# Fitting a minibinder to a GYD domain-containing protein

How can one small protein satisfy a surface that is partly greasy, partly charged and partly polar backbone? That is the problem posed by this site on an archaeal GYD domain-containing protein, where a helix lies beside β-strands. Nonpolar groups favor burial, while polar groups need new partners when they give up water.

Target sequence: MYTTCGESMRYIVLSRLTDEGAETLKEKPERVKEVNQELEKMGVKVIEQYAVFGEYDFVNIIEADDPAVVMKAMVELASRGTIRTVTMPAIPVDEFLEKLKS

Starting minibinder, 68 residues: QNPLEELRKSQENQRPAAQQFLEERMAAGYSKETLLRGVKGGREAFAEEGFDLDARLFLDQLEKAVLQ

Backbone model:
């Protein structure tokens, strides 16, 4: 596990709206940004966010100091019943290639 | 660096974190069923091998706390 003092780790989050989540989005589209603010209070910063078309509805790139913070955020989002996620730790490809040279 | 010692230490760290998470949500009106939906979603979100030990243990401790 990469744990670095003072460094955030990145995650790619693929999200799928539930029926309830789609209704909420239709009625209150501003909830997307409000949820981002709520995640920030939990220690999860949303770096980039895309609406996508296909099996998933959103792709988010997030940062957090440790994976337990991300897990808490994903538990909270799932408990609300509006989205389901697949979340993957990620590093930039250049960083990955640099580590292979070690 | 004893892997069993690291596991035990991580469990000790995650138990109070899970209890705090539970207490905060119960105070906010979450039902146990809502929290178990969250645990299921967290497990589905991180089903891949290699996910962090602390995160897995947090979920295990949270589920145990909710079921008791």
């Amino acid at each position: 596990m990469y744990t670095t003092c003072g460094e955030s780790m990145r995650y790619i989050v693929l999200s799928r709206l539930t029926d309830e989540g789609a209704e909420t989005l239709k009625e209150k589209p501003e909830r997307v940004k409000e949820v981002n603010q709520e995640l920030e209070k939990m220690g999860v910063k949303v770096i980039e966010q895309y609406a996508v078309f296909g099996e998933y509805d959103f792709v988010n790139i997030i940062e957090a100091d440790d994976p337990a913070v991300v897990m808490k955020a994903m538990v909270e989002l799932a408990s609300r019943g509006t989205i389901r996620t697949v979340t993957m730790p990620a590093i930039p490809v250049d960083e990955f290639l640099e580590k292979l040279k070690s | 660096q004893n892997p069993l010692e690291e596991l035990r230490k991580s469990q000790e760290n995650q138990r109070p974190a899970a209890q705090q998470f539970l207490e905060e949500r119960m105070a906010a009106g979450y039902s146990k069923e809502t929290l178990l939906r969250g645990v299921k979603g967290g497990r589905e979100a991180f089903a891949e091998e290699g996910f962090d030990l602390d995160a897995r243990l947090f979920l295990d401790q949270l589920e145990k706390a909710v079921l008791q």

All structures and binding effects described here come from computational prediction, not from experiment. Each candidate is built on, and compared with, the working design, meaning the best so far. Residues belong to the binder unless identified as the target's.

## Candidate 1: F21I and R37A

Is F21I with R37A a neutral change for binding?

Prediction: No, it is highly detrimental.

In the starting design, Phe21 in helix 1 rests against target Lys72 and Val75, while Arg37 in helix 2 hydrogen-bonds to the backbone of target Ser79. The candidate has no reliable bound arrangement. Losing either the aromatic ring or the hydrogen-bond donor could be responsible, and neither mutation is kept.

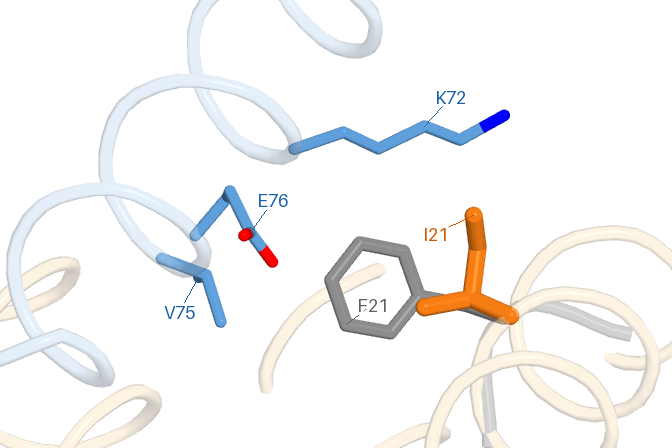
F21I overlaid on the earlier pose near target Lys72, Val75 and Glu76, with the old side chain gray, the new one orange and target residues blue. Each close-up shows one of several predicted models, with close polar atoms joined by dashes; the text goes by what most predictions agree on, which may be fewer bonds.

## Candidate 2: A45S

Should we worry that A45S might wreck binding?

Prediction: No, it should greatly enhance it.

Ala45 in helix 2 lies against target Thr85 and shares a backbone hydrogen bond with target Thr87. Serine preserves both contacts and adds hydrogen bonds to the backbone and side chain of each threonine. Its small hydroxyl probably suits this polar strand without crowding it. A45S enters the working design.

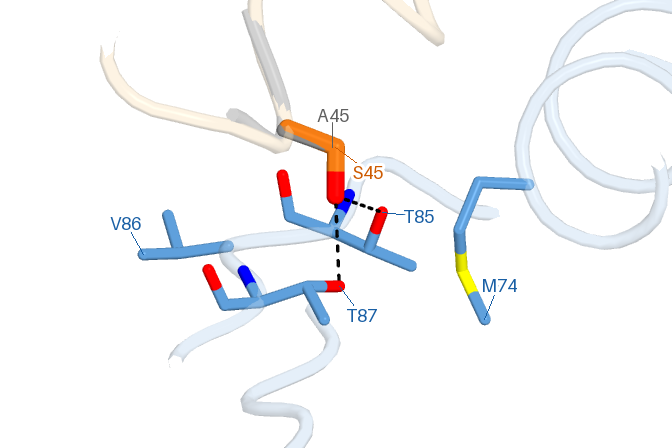
A45S beside target Met74, Thr85, Val86 and Thr87.

## Candidate 3: E44W and S45Y

How would you characterize the outcome of E44W with S45Y?

Prediction: Severely impaired binding.

These helix 2 mutations remove Glu44's salt bridge to target Arg84 and the serine that bonds to target Thr85 and Thr87. No trustworthy pose emerges, perhaps because the large rings cannot fit against the strand. Both are dropped.

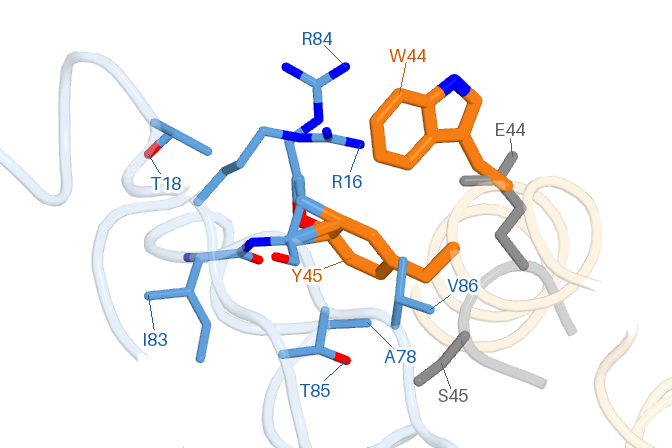
S45Y and E44W near target Arg84, Thr85 and Val86.

## Candidate 4: G38K and G42I

Which direction does binding move with G38K and G42I?

Prediction: Sharply downward.

Both glycines sit in helix 2, grazing target Val75 and Ala78. With lysine and isoleucine there, the binder cannot be placed with confidence. The helices may approach too closely to admit these side chains, and the glycines stay.

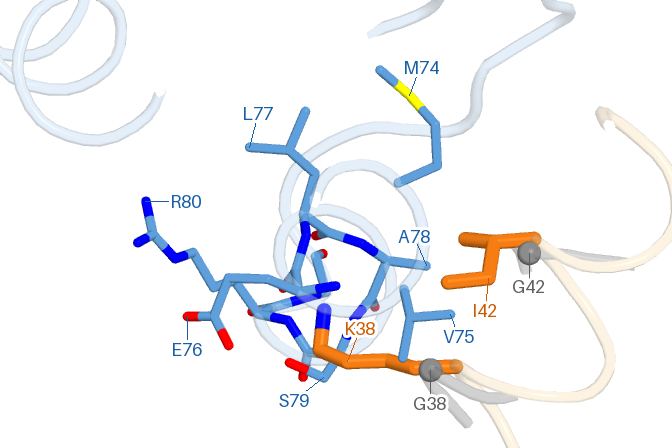
G42I and G38K overlaid on the earlier pose, along target Met74 to Gly81.

## Candidate 5: S45A and D54S

Does S45A with D54S represent an improvement in binding?

Prediction: No, a large regression.

Ala45 contacts target Met74 and Thr85 but gives up serine's side-chain hydrogen bonds. In helix 3, Asp54 has no steady partner, and Ser54 only brushes target Asp66, Pro67 and Ala68. Given candidate 2, the missing hydroxyl at 45 is the likelier cause. The working design stands.

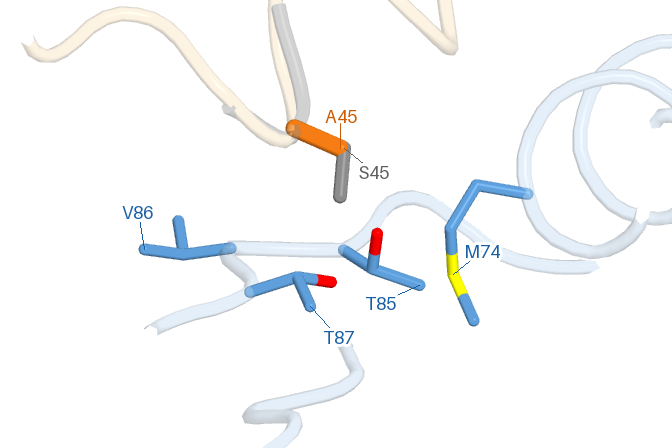
S45A beside target Met74, Thr85 and Thr87.

## Candidate 6: R37M and A55M

Could you tell me whether R37M with A55M improves affinity?

Prediction: No, affinity drops steeply.

Met37 cannot supply arginine's hydrogen bond to target Ser79. Met55 in helix 3 meets target Pro67 and Met71 as alanine does, but loop residues Phe51 and Asp52 lose contact with that proline, suggesting crowding. Either mutation may contribute, and neither is retained.

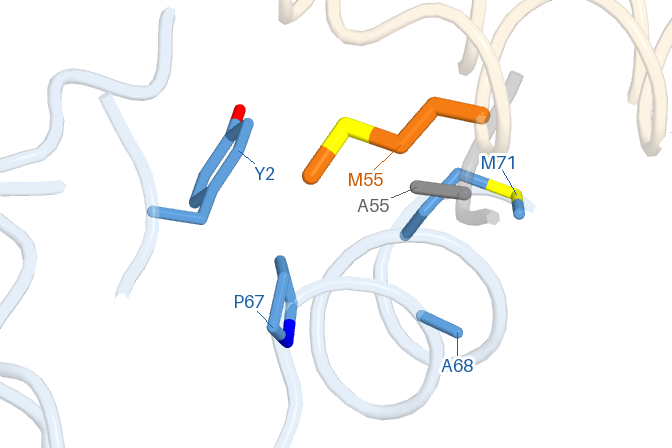
A55M near target Pro67, Ala68 and Met71.

## Candidate 7: E44D and L59M

Is E44D with L59M neutral as far as binding goes?

Prediction: No, it is detrimental.

The shorter Asp44 loses the salt bridge to target Arg84. Met59 in helix 3 keeps leucine's contact with target Met71 and also reaches target Val75, so an added contact does not guarantee a better design. The pair is set aside.

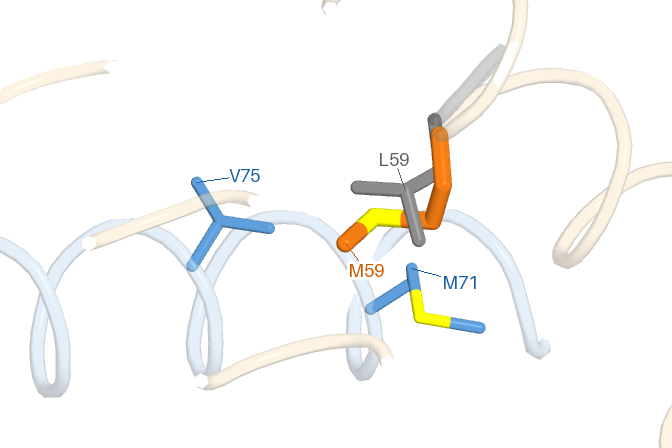
L59M with target Met71 and Val75.

## Candidate 8: N13K and L59V

Is there reason to fear that N13K with L59V spoils binding?

Prediction: No, binding should improve.

Asn13 in helix 1 has no stable target contact, whereas Lys13 just reaches target Asp66, where opposite charges may help. Val59, like leucine, sits against target Met71. The gain cannot be assigned to either alone, and it comes despite Glu44 losing its salt bridge to target Arg84. Both mutations are carried forward.

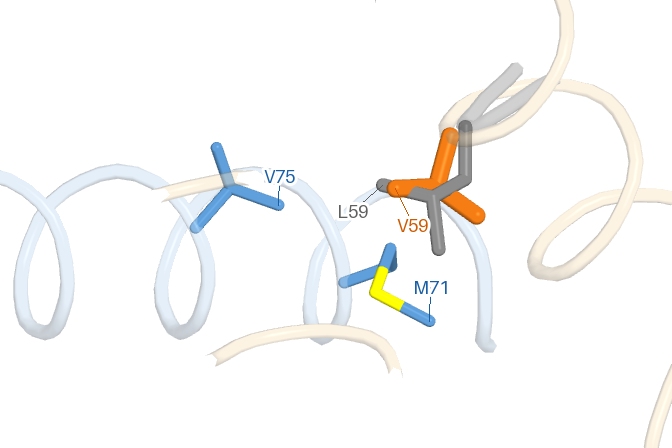
L59V with target Met71 and Val75.

## Candidate 9: F21Q and G41I

What is the binding outcome of F21Q with G41I?

Prediction: Greatly impaired binding.

Polar glutamine replaces the ring lying on target Lys72 and Val75, and isoleucine adds bulk where Gly41 in helix 2 skims target Ala78. Either could explain why no dependable complex is modelled. Neither is adopted.

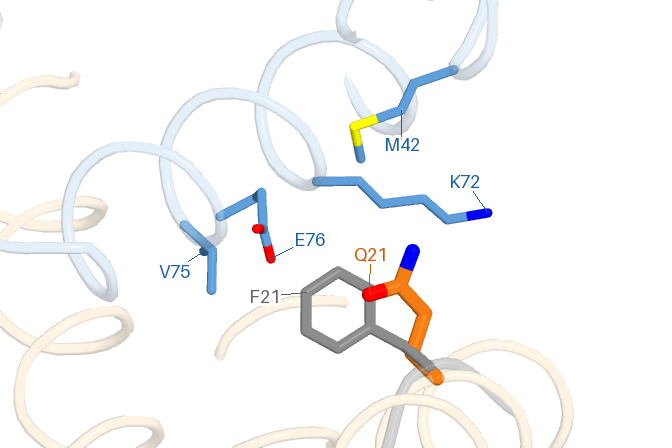
F21Q overlaid on the earlier pose near target Lys72, Val75 and Glu76.

## Candidate 10: V39S

Which way does V39S move binding?

Prediction: Far downward.

Val39 in helix 2 only grazes target Val75, and Ser39 makes no lasting contact. Yet the pose shifts, and Ser45 loses its packing on target Thr85 and its bond to that residue's backbone. Valine may support the binder's own hydrophobic core, thereby positioning the helix. It stays.

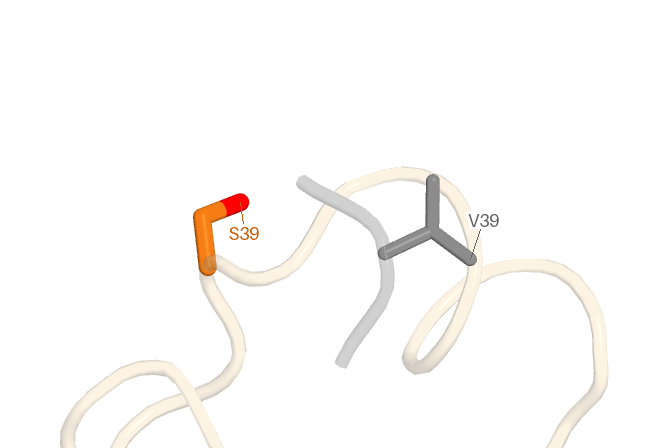
V39S, with the old binder overlaid on the new pose and no target residue near enough to draw.

## Candidate 11: D54A and L62M

Does D54A with L62M make a better binder?

Prediction: No, it is a regression.

Both helix 3 positions touch the target only lightly before and after, 54 near target Ala68 and 62 near target Val75. Tyr30 and Phe58 even gain packing, on target Ser79 and Met71 respectively. The contacts do not explain the decline, and the working design is unchanged.

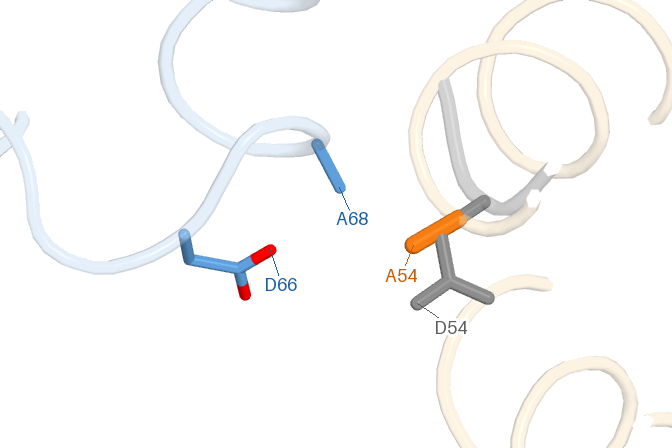
D54A near target Asp66 and Ala68.

## Candidate 12: A17E and S45H

Would you say A17E with S45H improves affinity?

Prediction: No, affinity falls substantially.

In helix 1, Glu17 turns alanine's faint contact with target Lys72 into a salt bridge. His45 lies against target Thr85 and Val86 but loses all of Ser45's hydrogen bonds to the strand, including the one between backbones. That loss probably outweighs the new charge pair. Both mutations are discarded.

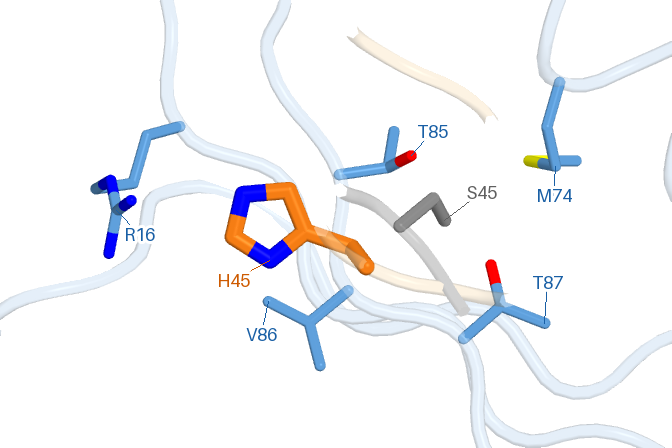
S45H beside target Thr85, Val86 and Thr87.

## Candidate 13: Y30F and R37K

Is Y30F with R37K a neutral change?

Prediction: No, it harms binding.

Loop residue Tyr30 packs against and hydrogen-bonds to target Glu76, while Arg37 bonds to target Ser79. The candidate docks differently, with Phe30 among target Tyr11, Pro67, Met71, Thr87 and Pro89, and Lys37 on target Ala68. The original polar contacts may help set the orientation. Tyr30 and Arg37 remain.

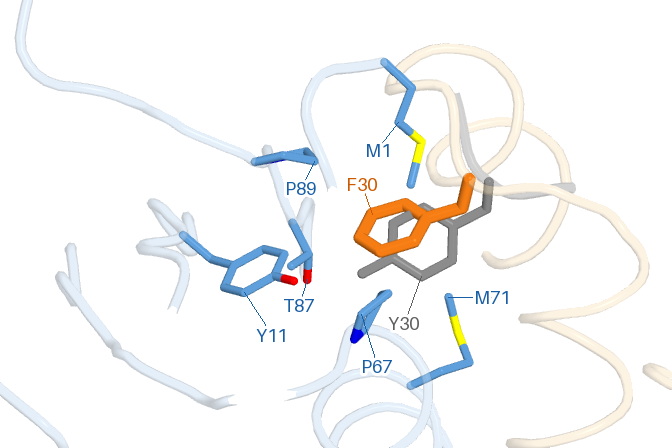
Y30F, with the old binder overlaid on the new pose, near target Tyr11, Pro67, Met71, Thr87 and Pro89.

## Candidate 14: R37G and F46Y

Should we be concerned that R37G with F46Y damages binding?

Prediction: Yes, binding is expected to worsen.

Gly37 forfeits the hydrogen bond to target Ser79. Loop residue Phe46 contacts target Val70, Met71 and Thr87, but tyrosine keeps only the methionine. Its hydroxyl may suit this largely nonpolar patch poorly, or glycine may loosen helix 2. Neither is kept.

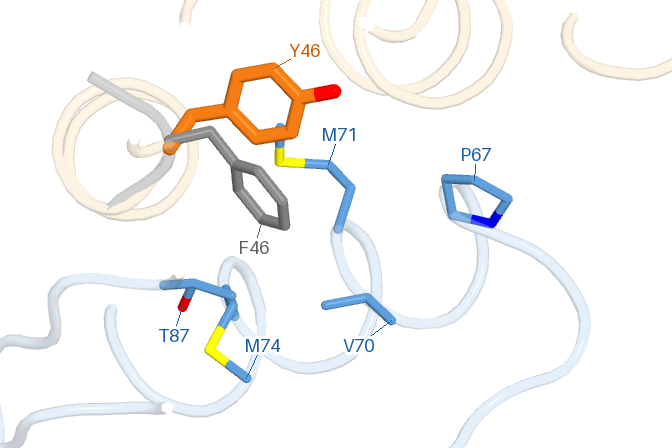
F46Y among target Val70, Met71, Met74 and Thr87.

## Candidate 15: A55L

How would you describe the effect of A55L?

Prediction: Strongly impaired binding.

Leucine retains alanine's contacts with target Pro67 and Met71. However, Asp52 leaves that proline, as in candidate 6, and Ser45 loses its bond to the backbone of target Thr85. A larger side chain here seems to wedge the surfaces apart, so Ala55 stays.

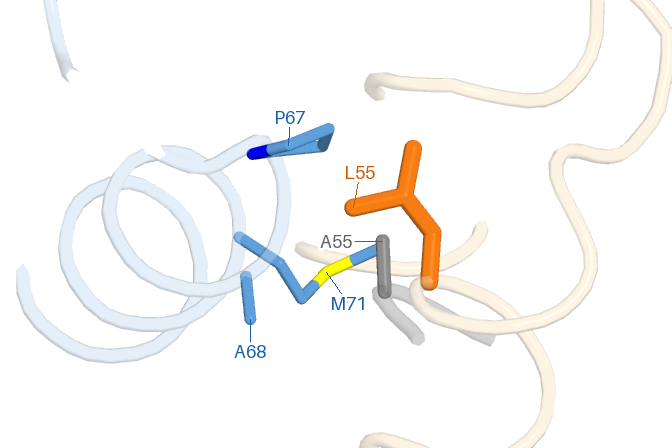
A55L near target Pro67, Ala68 and Met71.

## Candidate 16: G50A and F51M

Where does binding go with G50A and F51M?

Prediction: Upward.

In the working design, neither loop residue holds a steady target contact. Ala50 now rests on target Pro89 and Met51 on target Met71, while Phe46 exchanges target Val70 for target Tyr11. An added methyl group and a flexible side chain plausibly fit this nonpolar surface better, though their contributions cannot be separated. Both join the working design.

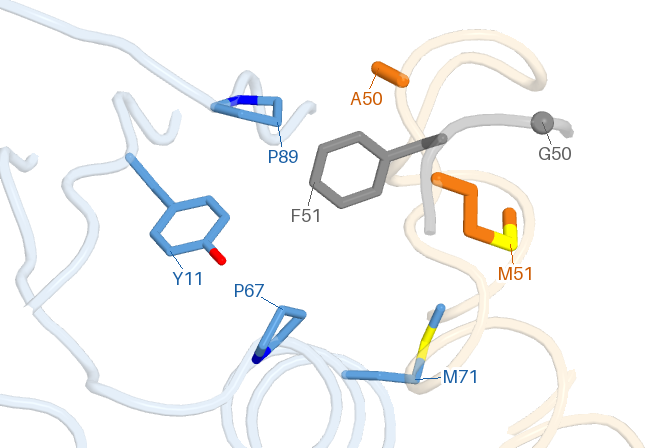
F51M and G50A with target Tyr11, Pro67, Met71 and Pro89.

## Candidate 17: Y30V and D54L

Is Y30V with D54L an improvement in binding?

Prediction: No, a major regression.

Leu54 removes a negative charge near target Asp66 and contacts target Pro67. But Val30 loses tyrosine's hold on target Glu76, and the Ser45 side chain no longer bonds to the backbone of target Thr85 and Thr87. These losses probably exceed any relief from repulsion. The pair is rejected.

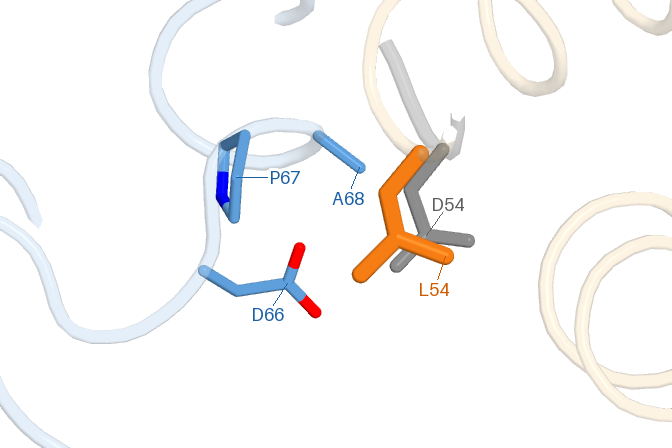
D54L near target Asp66, Pro67 and Ala68.

## Candidate 18: G38I

Can you tell me whether G38I raises affinity?

Prediction: No, affinity drops sharply.

Gly38 lightly touches target Val75, Ala78 and Ser79, and isoleucine here is enough to leave the pose uncertain. Together with candidate 4, this suggests too little room for a large side chain. Gly38 is retained.

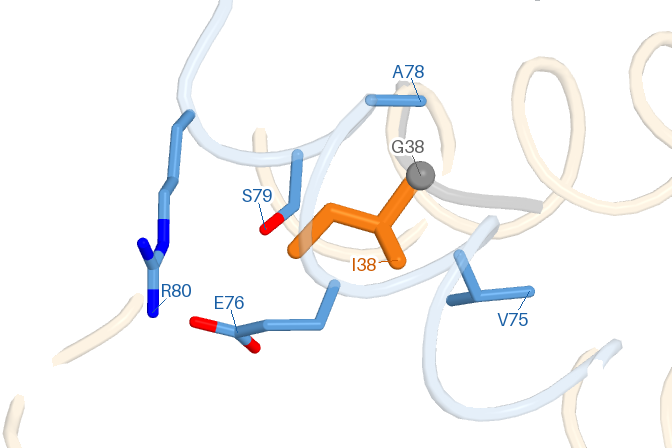
G38I overlaid on the earlier pose near target Val75, Ala78 and Ser79.

## The resulting design

The best design overall is candidate 16, carrying N13K, A45S, G50A, F51M and L59V. It is predicted to bind far better than the start, with a confidently modelled interface in which Lys13 forms a salt bridge to target Asp66.

Final sequence: QNPLEELRKSQEKQRPAAQQFLEERMAAGYSKETLLRGVKGGRESFAEEAMDLDARLFVDQLEKAVLQ

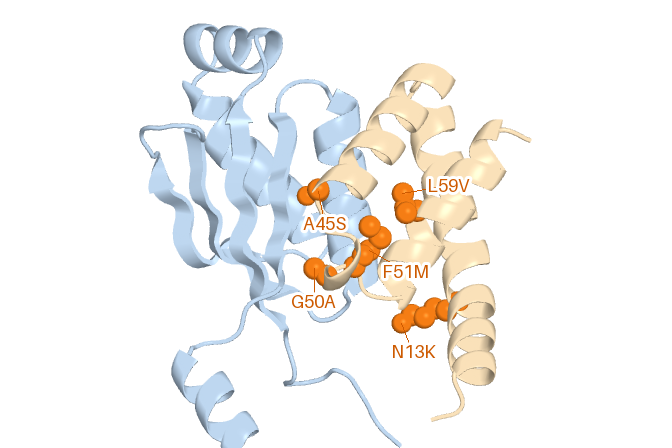
The final complex, with the target pale blue, the binder pale orange and side chains that differ from the start as orange spheres.

## What this target wants from a binder

The predictions most clearly favor serine at 45, small enough to fit against target Thr85 and Thr87 and able to hydrogen-bond to both. They also favor nonpolar cover around target Met71, supplied by Phe46, Met51, Ala55, Phe58 and Val59, with Ala50 on target Pro89 and Phe21 on target Lys72 and Val75.

Polar partners complete the modelled interface: Lys13 for target Asp66, Arg25 and Tyr30 for target Glu76, and Arg37 for the backbone of target Ser79. None of these is tested alone, so their individual value is less certain.

The predictions favor keeping Gly38 and Ala55 small and Val39 nonpolar, while paired mutations suggest caution about bulk at 41, 42 and 45. Above all, they disfavor adding contacts elsewhere at the expense of the hydrogen bonds to the target's strand.